# Mutating an antibody Fv against the response regulatory domain of histidine kinase M

The target was the response regulatory domain of hybrid signal transduction histidine kinase M from Dictyostelium discoideum.

Target sequence: NILLVEDNLVNAKIAMTVLRKHNFRVELSKNGQLAMERIKQSHSSFDLILMDIHMPVMDGITCSKLTRKFETEHGLKHLPIIALTADATTGHKNLCLEAGCNEFMSKPLDYALLISLLKKLV

Starting Fv, numbered sequentially along each chain: VH: EVQLVESGGGLVQPGGSLRLSCAASGFTLSDYYMTWVRQAPGKGLEWVSVIDFDDVTNYADSVKGRFTISRHNSKNTLFLQMNSLRAEDTAVYYCARALGSGIFDVWGQGTTVTVSS VL: DIQMTQSPSSLSASVGDRVTITCRASQSIKIFLNWYQQKPGKAPKLLIFAASNLETGAPSRFSGSGSGTDFTLTISSLQPEDFATYYCQQGYDPQPYTFGQGTKLEIK

Predicted structure:
């Protein structure tokens, strides 16, 4: 069961379609604030988070930091977070790592690579 | 340059107390998880405690109720108050910065605590 | 607690050898496995994080692999400065974070 955090409806629909074809259950949150609400509600129901970094309301960096904070404060085991970002610079990757992301994928997504990565992380 | 420097170790009798300090430079300590890890002589590494950026703390069962992790943000300094010390607390104590979920990327040089009568 | 078991506990090898150290978790820790190097009298130093990501400044001869319960640290061509003790550590369950018992790598 995957939590997809993505504000772009076209990107979200494509991702969900591909993931569901490969037998992943996918739930969408349209921004970081909605994602945090779902994480606080049902953390144990998810196996992995796909986190778009650039989003309105609450960006993916902030959402990742808050997710790790929630997990640590409640003694919860950490969910894998894959950052989805157009910015593949070393400085940006370091920022994602510091926020708690585990892996990174550049946009536009290579779905074959994504599926391969997801199968390793579950 | 990112750096952590521990101090405050020494020799103490069983039942005694010590306060360890860890001065951070090159980064803002309150932006990160900070942790203490110890290593008994000739032994491996053991996680002791963690503090998050809202001062929520967690402890290993072996030190709960006896040790308190804290920090002073304006001095960029982490502390470990150790009370009711036992011989098994004898170790080198390292402070470490945590990146993301449980990655300890920067370590201090360690300070030695010896609990002996 | 998640038990981390390293194998072997000690290892003798020659400069230029390919060395493999394993770490097994008592339950799945997904990719939340970190490797540290510690030289005598020195603090541990992060080497690999999230199973396979090389820390900035770590030599490229080090690599990590694995997920779930079985993880491997590999040194492709051993150098004199690599003789140290290596620890794995799970970052999956923060209460408590746990380390393997260590693998001491010695000169043959």
């Amino acid at each position: 069961n995957i939590l997809l955090v993505e504000d772009n409806l076209v990107n979200a629909k494509i991702a969900m379609t591909v993931l569901r074809k490969h037998n992943f259950r996918v739930e969408l949150s349209k921004n970081g604030q909605l994602a945090m609400e779902r994480i606080k509600q049902s953390h144990s129901s998810f196996d992995l988070i796909l986190m778009d970094i650039h989003m309105p309301v609450m960006d993916g960096i902030t959402c990742s930091k808050l997710t790790r904070k929630f997990e640590t404060e409640h003694g919860l085991k950490h969910l894998p977070i894959i950052a989805l970002t157009a910015d593949a610079t070393t400085g940006h990757k370091n920022l994602c790592l510091e926020a708690g992301c585990n892996e990174f994928m550049s946009k536009p997504l290579d779905y074959a690579l994504l599926i391969s990565l997801l199968k390793k992380l579950v | 340059e990112v750096q952590l420097v521990e101090s405050g170790g020494g020799l103490v009798q069983p039942g005694g107390s010590l306060r360890l300090s860890c001065a951070a430079s090159g980064f803002t300590l309150s932006d990160y998880y900070m942790t203490w890890v110890r290593q008994a002589p000739g032994k491996g590494l053991e996680w002791v405690s963690v503090i998050d950026f809202d001062d929520v703390t967690n402890y290993a069962d072996s030190v709960k109720g006896r040790f308190t992790i804290s920090r002073h943000n304006s001095k960029n300094t982490l502390f470990l108050q150790m009370n009711s010390l036992r011989a098994e607390d004898t170790a080198v104590y390292y402070c470490a910065r945590a990146l993301g979920s449980g990655i300890f990327d920067v370590w201090g040089q360690g300070t030695t605590v010896t609990v002996s009568s | 607690d998640i038990q981390m078991t390293q194998s072997p506990s000690s290892l003798s090898a020659s400069v230029g050898d390919r060395v493999t150290i394993t770490c097994r978790a008592s339950q799945s820790i997904k990719i939340f496995l970190n490797w540290y190097q510690q030289k005598p009298g020195k603090a541990p130093k992060l080497l690999i994080f999230a199973a396979s990501n090389l820390e900035t400044g770590a030599p490229s001869r080090f690599s990590g692999s694995g997920s779930g319960t079985d993880f491997t640290l590999t040194i492709s061509s051993l150098q004199p400065e690599d003789f140290a003790t290596y620890y794995c550590q799970q970052g999956y369950d923060p209460q408590p974070y746990t380390f393997g018992q260590g693998t001491k790598l010695e000169i043959k």

All complexes described here were computer models, and the binding outcomes were predicted from them rather than measured.

1. The first mutant was VH D52A + VH L99T + VH D105A. VH Asp52 had sat near the like charge of target Glu73, VH Leu99 had packed on target Glu98, and VH Asp105 had made no steady contact. The combination was predicted to be strongly beneficial and became the parent sequence. Neither alanine held a contact, and VH Thr99 only grazed target Leu97 and Glu98. VH Phe53 and Val56 gained packing on target Lys65 and Lys69, respectively, while VH Tyr32 lost its hydrogen bond to target Glu98. VH Asp54 also no longer lay close to target Glu73. Relief of charge repulsion probably helped, although no mutation was tested alone.

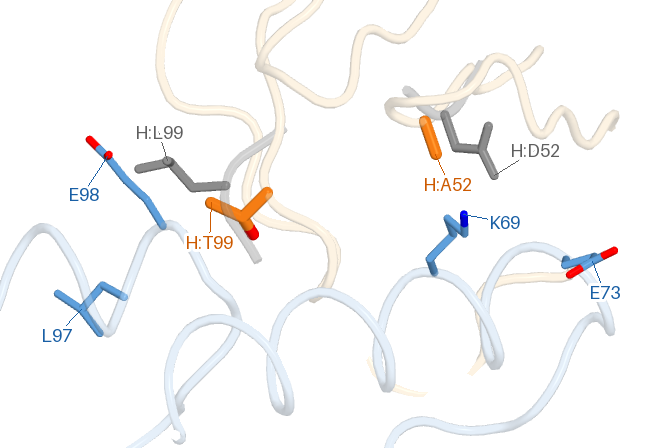
VH L99T and VH D52A near target Lys69, Glu73, Leu97 and Glu98, with old side chains gray, new ones orange and target residues blue. Only one of the repeated predictions is pictured each time, with dashes for its possible hydrogen bonds; the description keeps to bonds found in a majority of the models.

2. VL I31L replaced a CDR-L1 isoleucine that packed on target Asn102 and Leu121. The change was predicted to be neutral and was not retained. Leucine packed on target Glu103 and Leu121, while VL Phe32 lost contact with target Leu79. The two hydrophobic isomers apparently served about equally well.

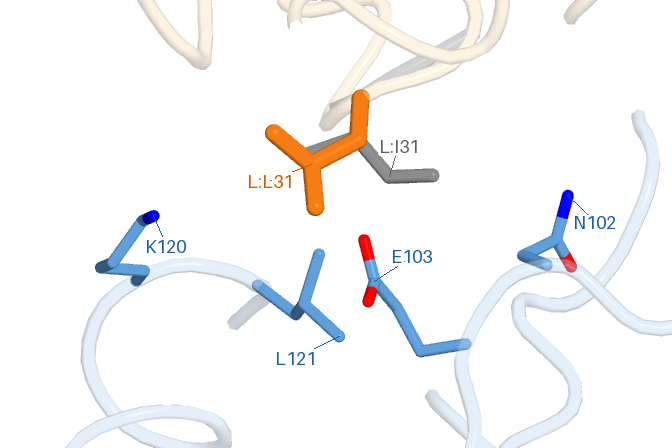
VL I31L with target Asn102, Glu103, Lys120 and Leu121.

3. In CDR-H1, VH Y33V removed a tyrosine that packed on target Arg68 and Thr72 and hydrogen-bonded to the backbone of target Lys69. This mutant was predicted to strengthen binding and became the parent sequence. Valine made no steady contact itself, but VH Ala52 now packed on target Thr72, VH Phe53 reached target Ala99, and VH Arg97 formed a salt bridge with target Glu98. Some contacts were lost, including a hydrogen bond from the VH Gly100 backbone to target His78. Removing the bulky ring may have let the neighboring loops settle more favorably against the target helices.

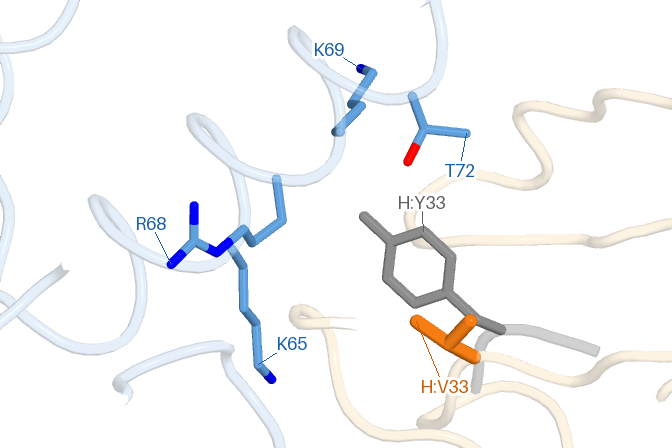
VH Y33V with target Lys65, Arg68, Lys69 and Thr72.

4. VH D31S altered a CDR-H1 aspartate that had no steady contact with the target. The predicted effect was neutral, and the parent sequence was kept. Serine made no contact either, suggesting that this charge lay too far away to matter.

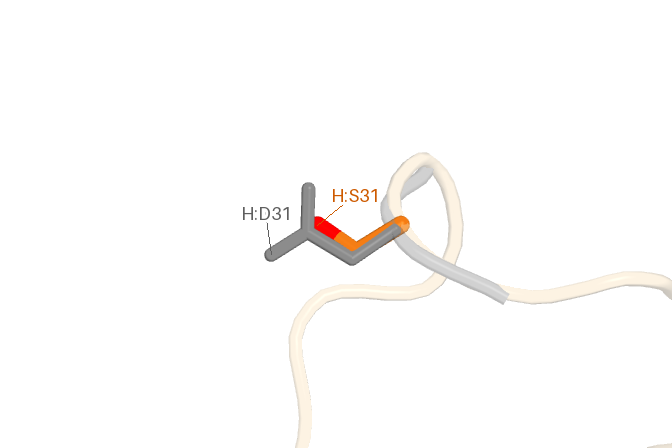
VH D31S, with no target residue close enough to be drawn.

5. The next mutant combined VH S101D + VL S52T + VL Y92D. VH Ser101 had packed on target Gly100, and VL Ser52 had brushed target Lys120. VL Tyr92 had packed on target Lys77 and His78, with a backbone hydrogen bond to the latter. Together the mutations were predicted to weaken binding greatly, and they were discarded. VH Asp101 added packing on target Arg68 and a hydrogen bond to target Asn102, while VL Thr52 changed little. VL Asp92 kept the backbone bond and formed a salt bridge with target Lys77, but no longer packed on target His78. Lost aromatic packing and the cost of stripping water from the carboxylates may have outweighed the new polar contacts.

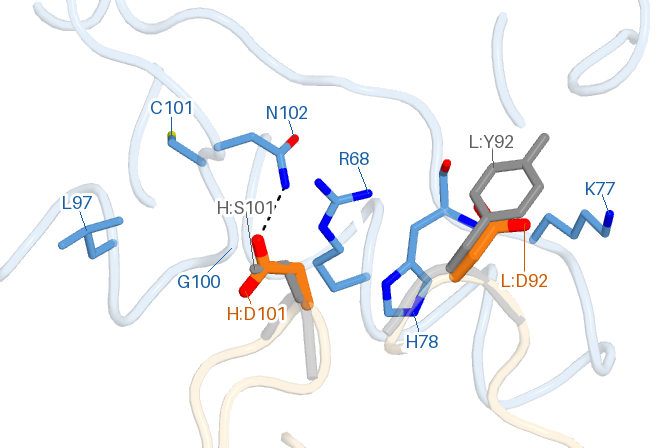
VH S101D and VL Y92D with target residues including Arg68, Lys77, His78, Gly100 and Asn102.

6. VH G100D added a side chain in CDR-H3, where the glycine backbone hydrogen-bonded to that of target Glu98. The mutation was predicted to be strongly deleterious and was dropped. The complex could not be modeled with confidence, so its contacts were unknown. Crowding, altered loop geometry or repulsion from target Glu98 could each have contributed.

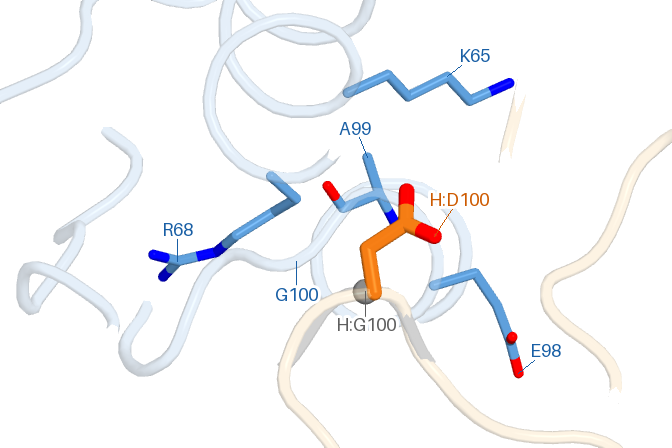
VH G100D with target Lys65, Arg68, Glu98, Ala99 and Gly100.

7. VH N58G removed a CDR-H2 side chain that hydrogen-bonded to the backbone of target Thr72. Predicted binding was essentially unchanged, and asparagine stayed. Glycine made no steady contact, but VL Gln95 bonded to the same target residue and VH Phe53 gained packing on target Arg68. These contacts may have compensated for the loss.

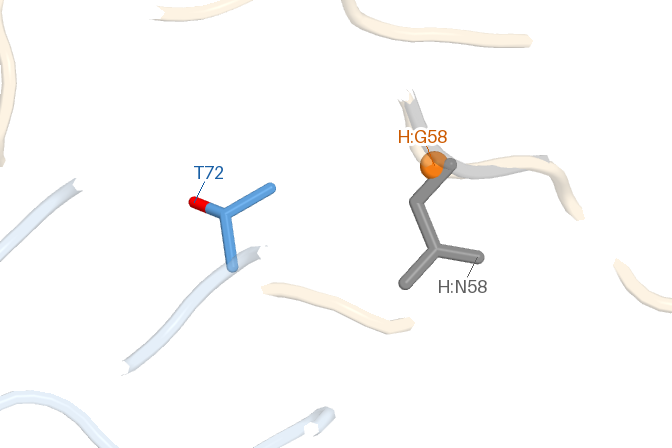
VH N58G with target Thr72.

8. The framework mutation VL F49Y added a hydroxyl to a ring that packed on target Leu97. It was predicted to be neutral and was not adopted. Tyrosine preserved the packing, and its hydroxyl apparently found no useful partner.

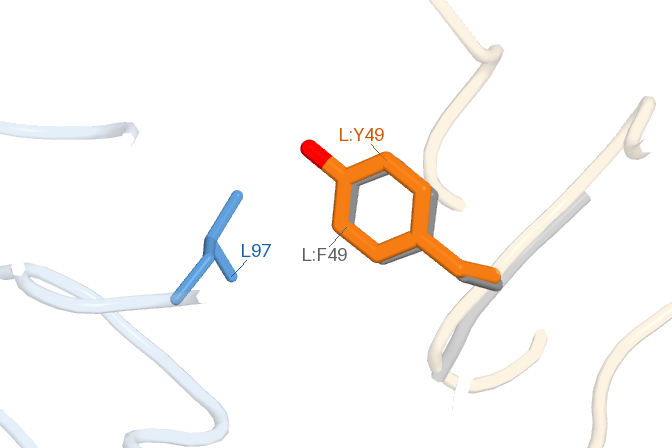
VL F49Y with target Leu97.

9. VH T99Y + VL K30D + VL N53K changed residues in three loops. VH Thr99 had packed on target Leu97 and Glu98. VL Lys30 had packed on target Pro80 and hydrogen-bonded to the backbone of target Asp47, while VL Asn53 had only skimmed target Glu103. The set was predicted to be deleterious and was rejected. VL Lys53 gained a salt bridge with target Glu103, but VL Asp30 lost the hydrogen bond and most of the packing. VH Tyr99 packed only on target Leu97, and the bridge from VH Arg97 to target Glu98 disappeared. Charge reversal near target Asp47 and disruption around target Glu98 were both plausible causes.

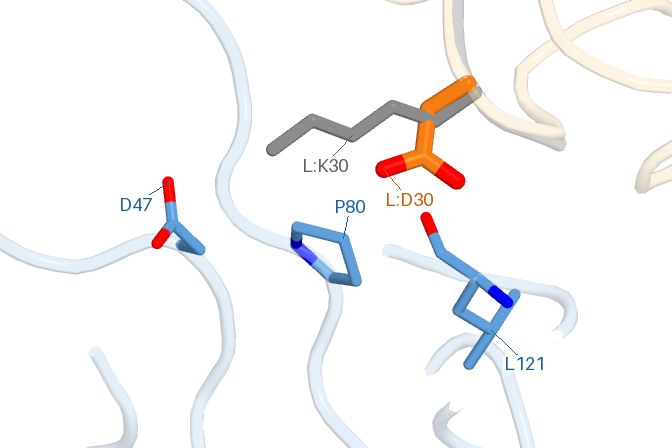
VL K30D with target Asp47, Pro80 and Leu121.

10. Another mutant carried VH F53Y + VH T99S + VL F32V. VH Phe53 had packed on target Lys65 and Ala99, VH Thr99 on target Leu97 and Glu98, and VL Phe32 on target His78, Pro80 and Asn102. Binding was predicted to weaken, so the parent sequence stood. VH Tyr53 traded packing on target Ala99 for a hydrogen bond to the target Glu98 backbone, and VH Ser99 lost contact with target Leu97. VL Val32 retained only a glancing contact with target Asn102. Losing the broad surface of that phenyl ring was a likely cause, though it was not isolated.

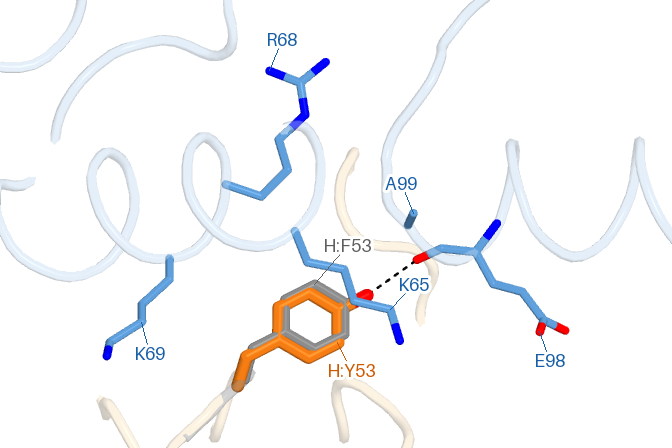
VH F53Y with target Lys65, Arg68, Lys69, Glu98 and Ala99.

11. VL I31L was tested again, now in the parent sequence containing VH Val33, where the isoleucine packed on target Glu103 and Leu121. The prediction was again neutral, and isoleucine remained. Leucine packed only on target Leu121, suggesting that this hydrophobic contact mattered more than the one with the glutamate.

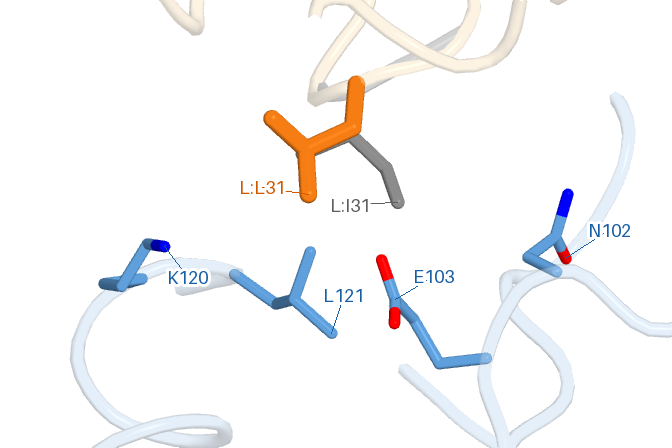
VL I31L with target Asn102, Glu103, Lys120 and Leu121.

12. VH A52V enlarged a CDR-H2 side chain that packed on target Thr72. It was predicted to leave binding about the same and was not carried forward. Valine made the same contact, so either small nonpolar residue seemed to fit.

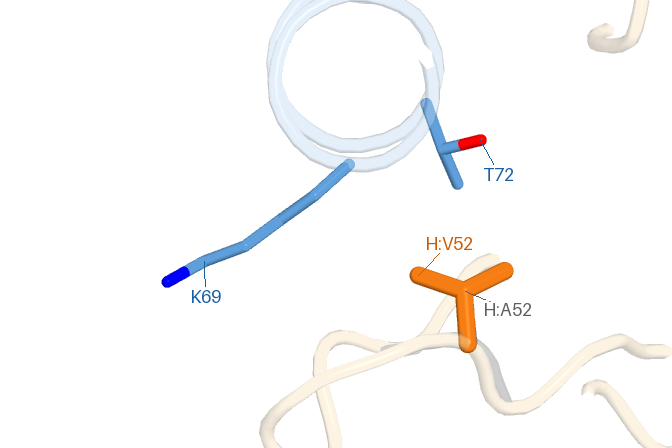
VH A52V with target Lys69 and Thr72.

13. VL P96S replaced a CDR-L3 proline that had no steady target contact. The mutation was predicted to be beneficial and joined the parent sequence. Serine made no contact either. Elsewhere, VH Phe53 gained packing on target Arg68, VL Asn53 hydrogen-bonded to target Glu103, and VL Ile31 shifted from target Glu103 to Asn102. The effect appeared indirect, perhaps because freeing the backbone from the proline ring let the Fv adjust its fit.

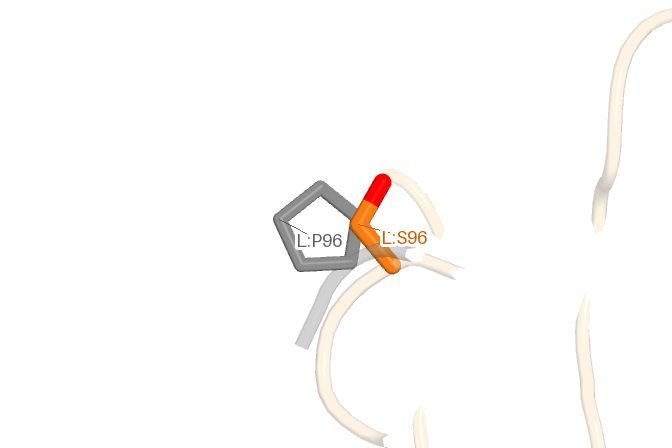
VL P96S, with no target residue within drawing range.

14. VL F32W enlarged the ring that packed on target His78, Leu79, Pro80 and Asn102. A large loss of binding was predicted, and phenylalanine was kept. Tryptophan touched the same residues, but VL Lys30 lost its packing on target Pro80, as did VL Ile31 on target Asn102. The larger indole may have displaced the rest of CDR-L1. Together with the earlier valine mutant, this suggested a site closely matched to phenylalanine.

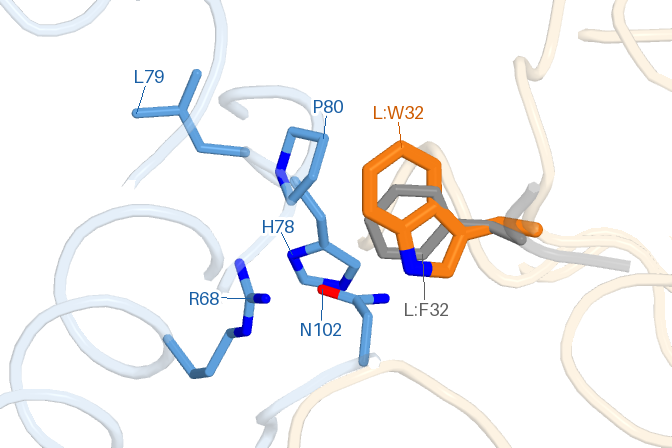
VL F32W with target Arg68, His78, Leu79, Pro80 and Asn102.

15. VH G100D was next combined with light-chain changes in VH G100D + VL Q27S + VL Q95Y. VH Gly100 had made its backbone bond to target Glu98, VL Gln27 had grazed target Lys77, and VL Gln95 had packed on target Gly75 and hydrogen-bonded to its backbone. The mutant was predicted to be strongly deleterious and was set aside. No reliable binding orientation emerged. Because VH G100D alone had done the same, little could be inferred about the VL mutations.

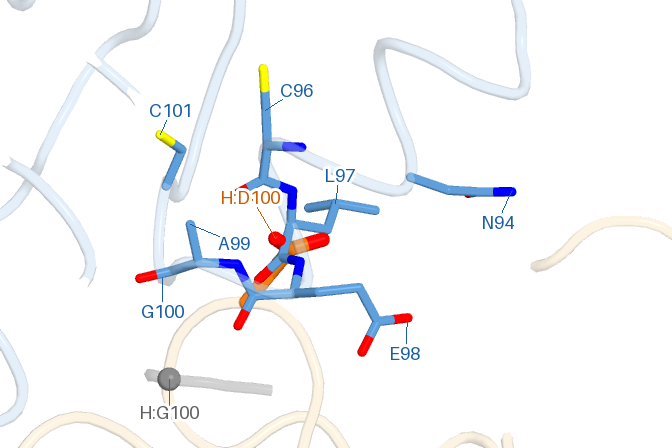
VH G100D, superimposed on the parent's pose, with target residues including Leu97, Glu98, Ala99 and Gly100.

16. VL F49I put an aliphatic side chain in place of the ring that packed on target Leu97. The exchange was predicted to be neutral and was not kept. Isoleucine maintained the contact, as tyrosine had, suggesting that hydrophobic surface sufficed here without aromaticity.

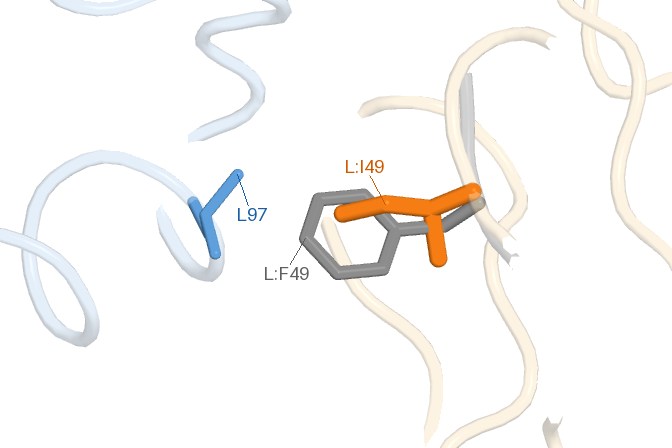
VL F49I with target Leu97.

17. VH G100V placed an uncharged, branched side chain at the glycine whose backbone bonded to target Glu98. It was predicted to weaken binding greatly and was discarded. Valine packed on target Arg68, but the backbone bond was lost. VH Tyr32 left target Glu98, VH Phe53 slid from target Lys65 and Arg68 to Lys69, and VH Asp54 approached the like charge of target Glu73. Since both aspartate and valine fared poorly, limited space or a need for glycine's backbone flexibility was a likelier explanation than charge alone.

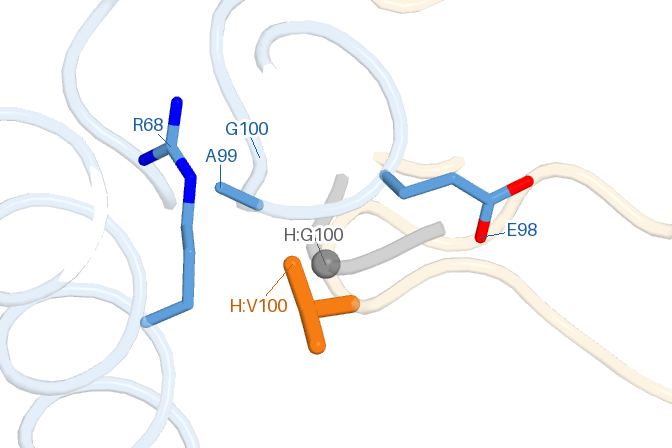
VH G100V with target Arg68, Glu98, Ala99 and Gly100.

The best design carried VH Y33V + VH D52A + VH L99T + VH D105A + VL P96S. Its interface was modeled with confidence, and it was predicted to bind far more strongly than the starting Fv.

Final sequence: VH: EVQLVESGGGLVQPGGSLRLSCAASGFTLSDYVMTWVRQAPGKGLEWVSVIAFDDVTNYADSVKGRFTISRHNSKNTLFLQMNSLRAEDTAVYYCARATGSGIFAVWGQGTTVTVSS VL: DIQMTQSPSSLSASVGDRVTITCRASQSIKIFLNWYQQKPGKAPKLLIFAASNLETGAPSRFSGSGSGTDFTLTISSLQPEDFATYYCQQGYDPQSYTFGQGTKLEIK

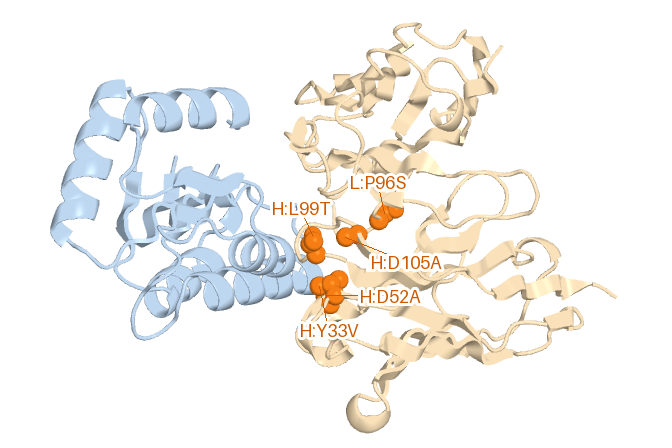
The final complex, with the target pale blue, the binder pale orange and side chains that differ from the start shown as orange spheres.

Overall, the predictions favored a close fit to three parts of the target. At target Leu97 and Glu98, they favored glycine at VH 100 for its backbone hydrogen bond, flanked by packing from VH Tyr32 and Thr99 and a salt bridge from VH Arg97. Phenylalanine, tyrosine and isoleucine served equally at VL 49. Along the target helix from Lys65 to Glu73, the preferred design used VH Phe53 and Val56 for packing, VH Asp54 to pair with target Lys69, valine rather than tyrosine at VH 33, and a small nonpolar residue at VH 52.

Around the target loop from Gly75 to Pro80, the predictions favored phenylalanine at VL 32 and, less certainly, tyrosine at VL 92 and lysine at VL 30. Either isoleucine or leucine at VL 31 covered nearby target Leu121, and serine was preferred to proline at VL 96 despite making no contact. The clearest changes to avoid were aspartate or valine at VH 100 and tryptophan at VL 32. Combined mutants also argued against placing extra negative charge near target Glu73 and against giving up established packing for a new salt bridge.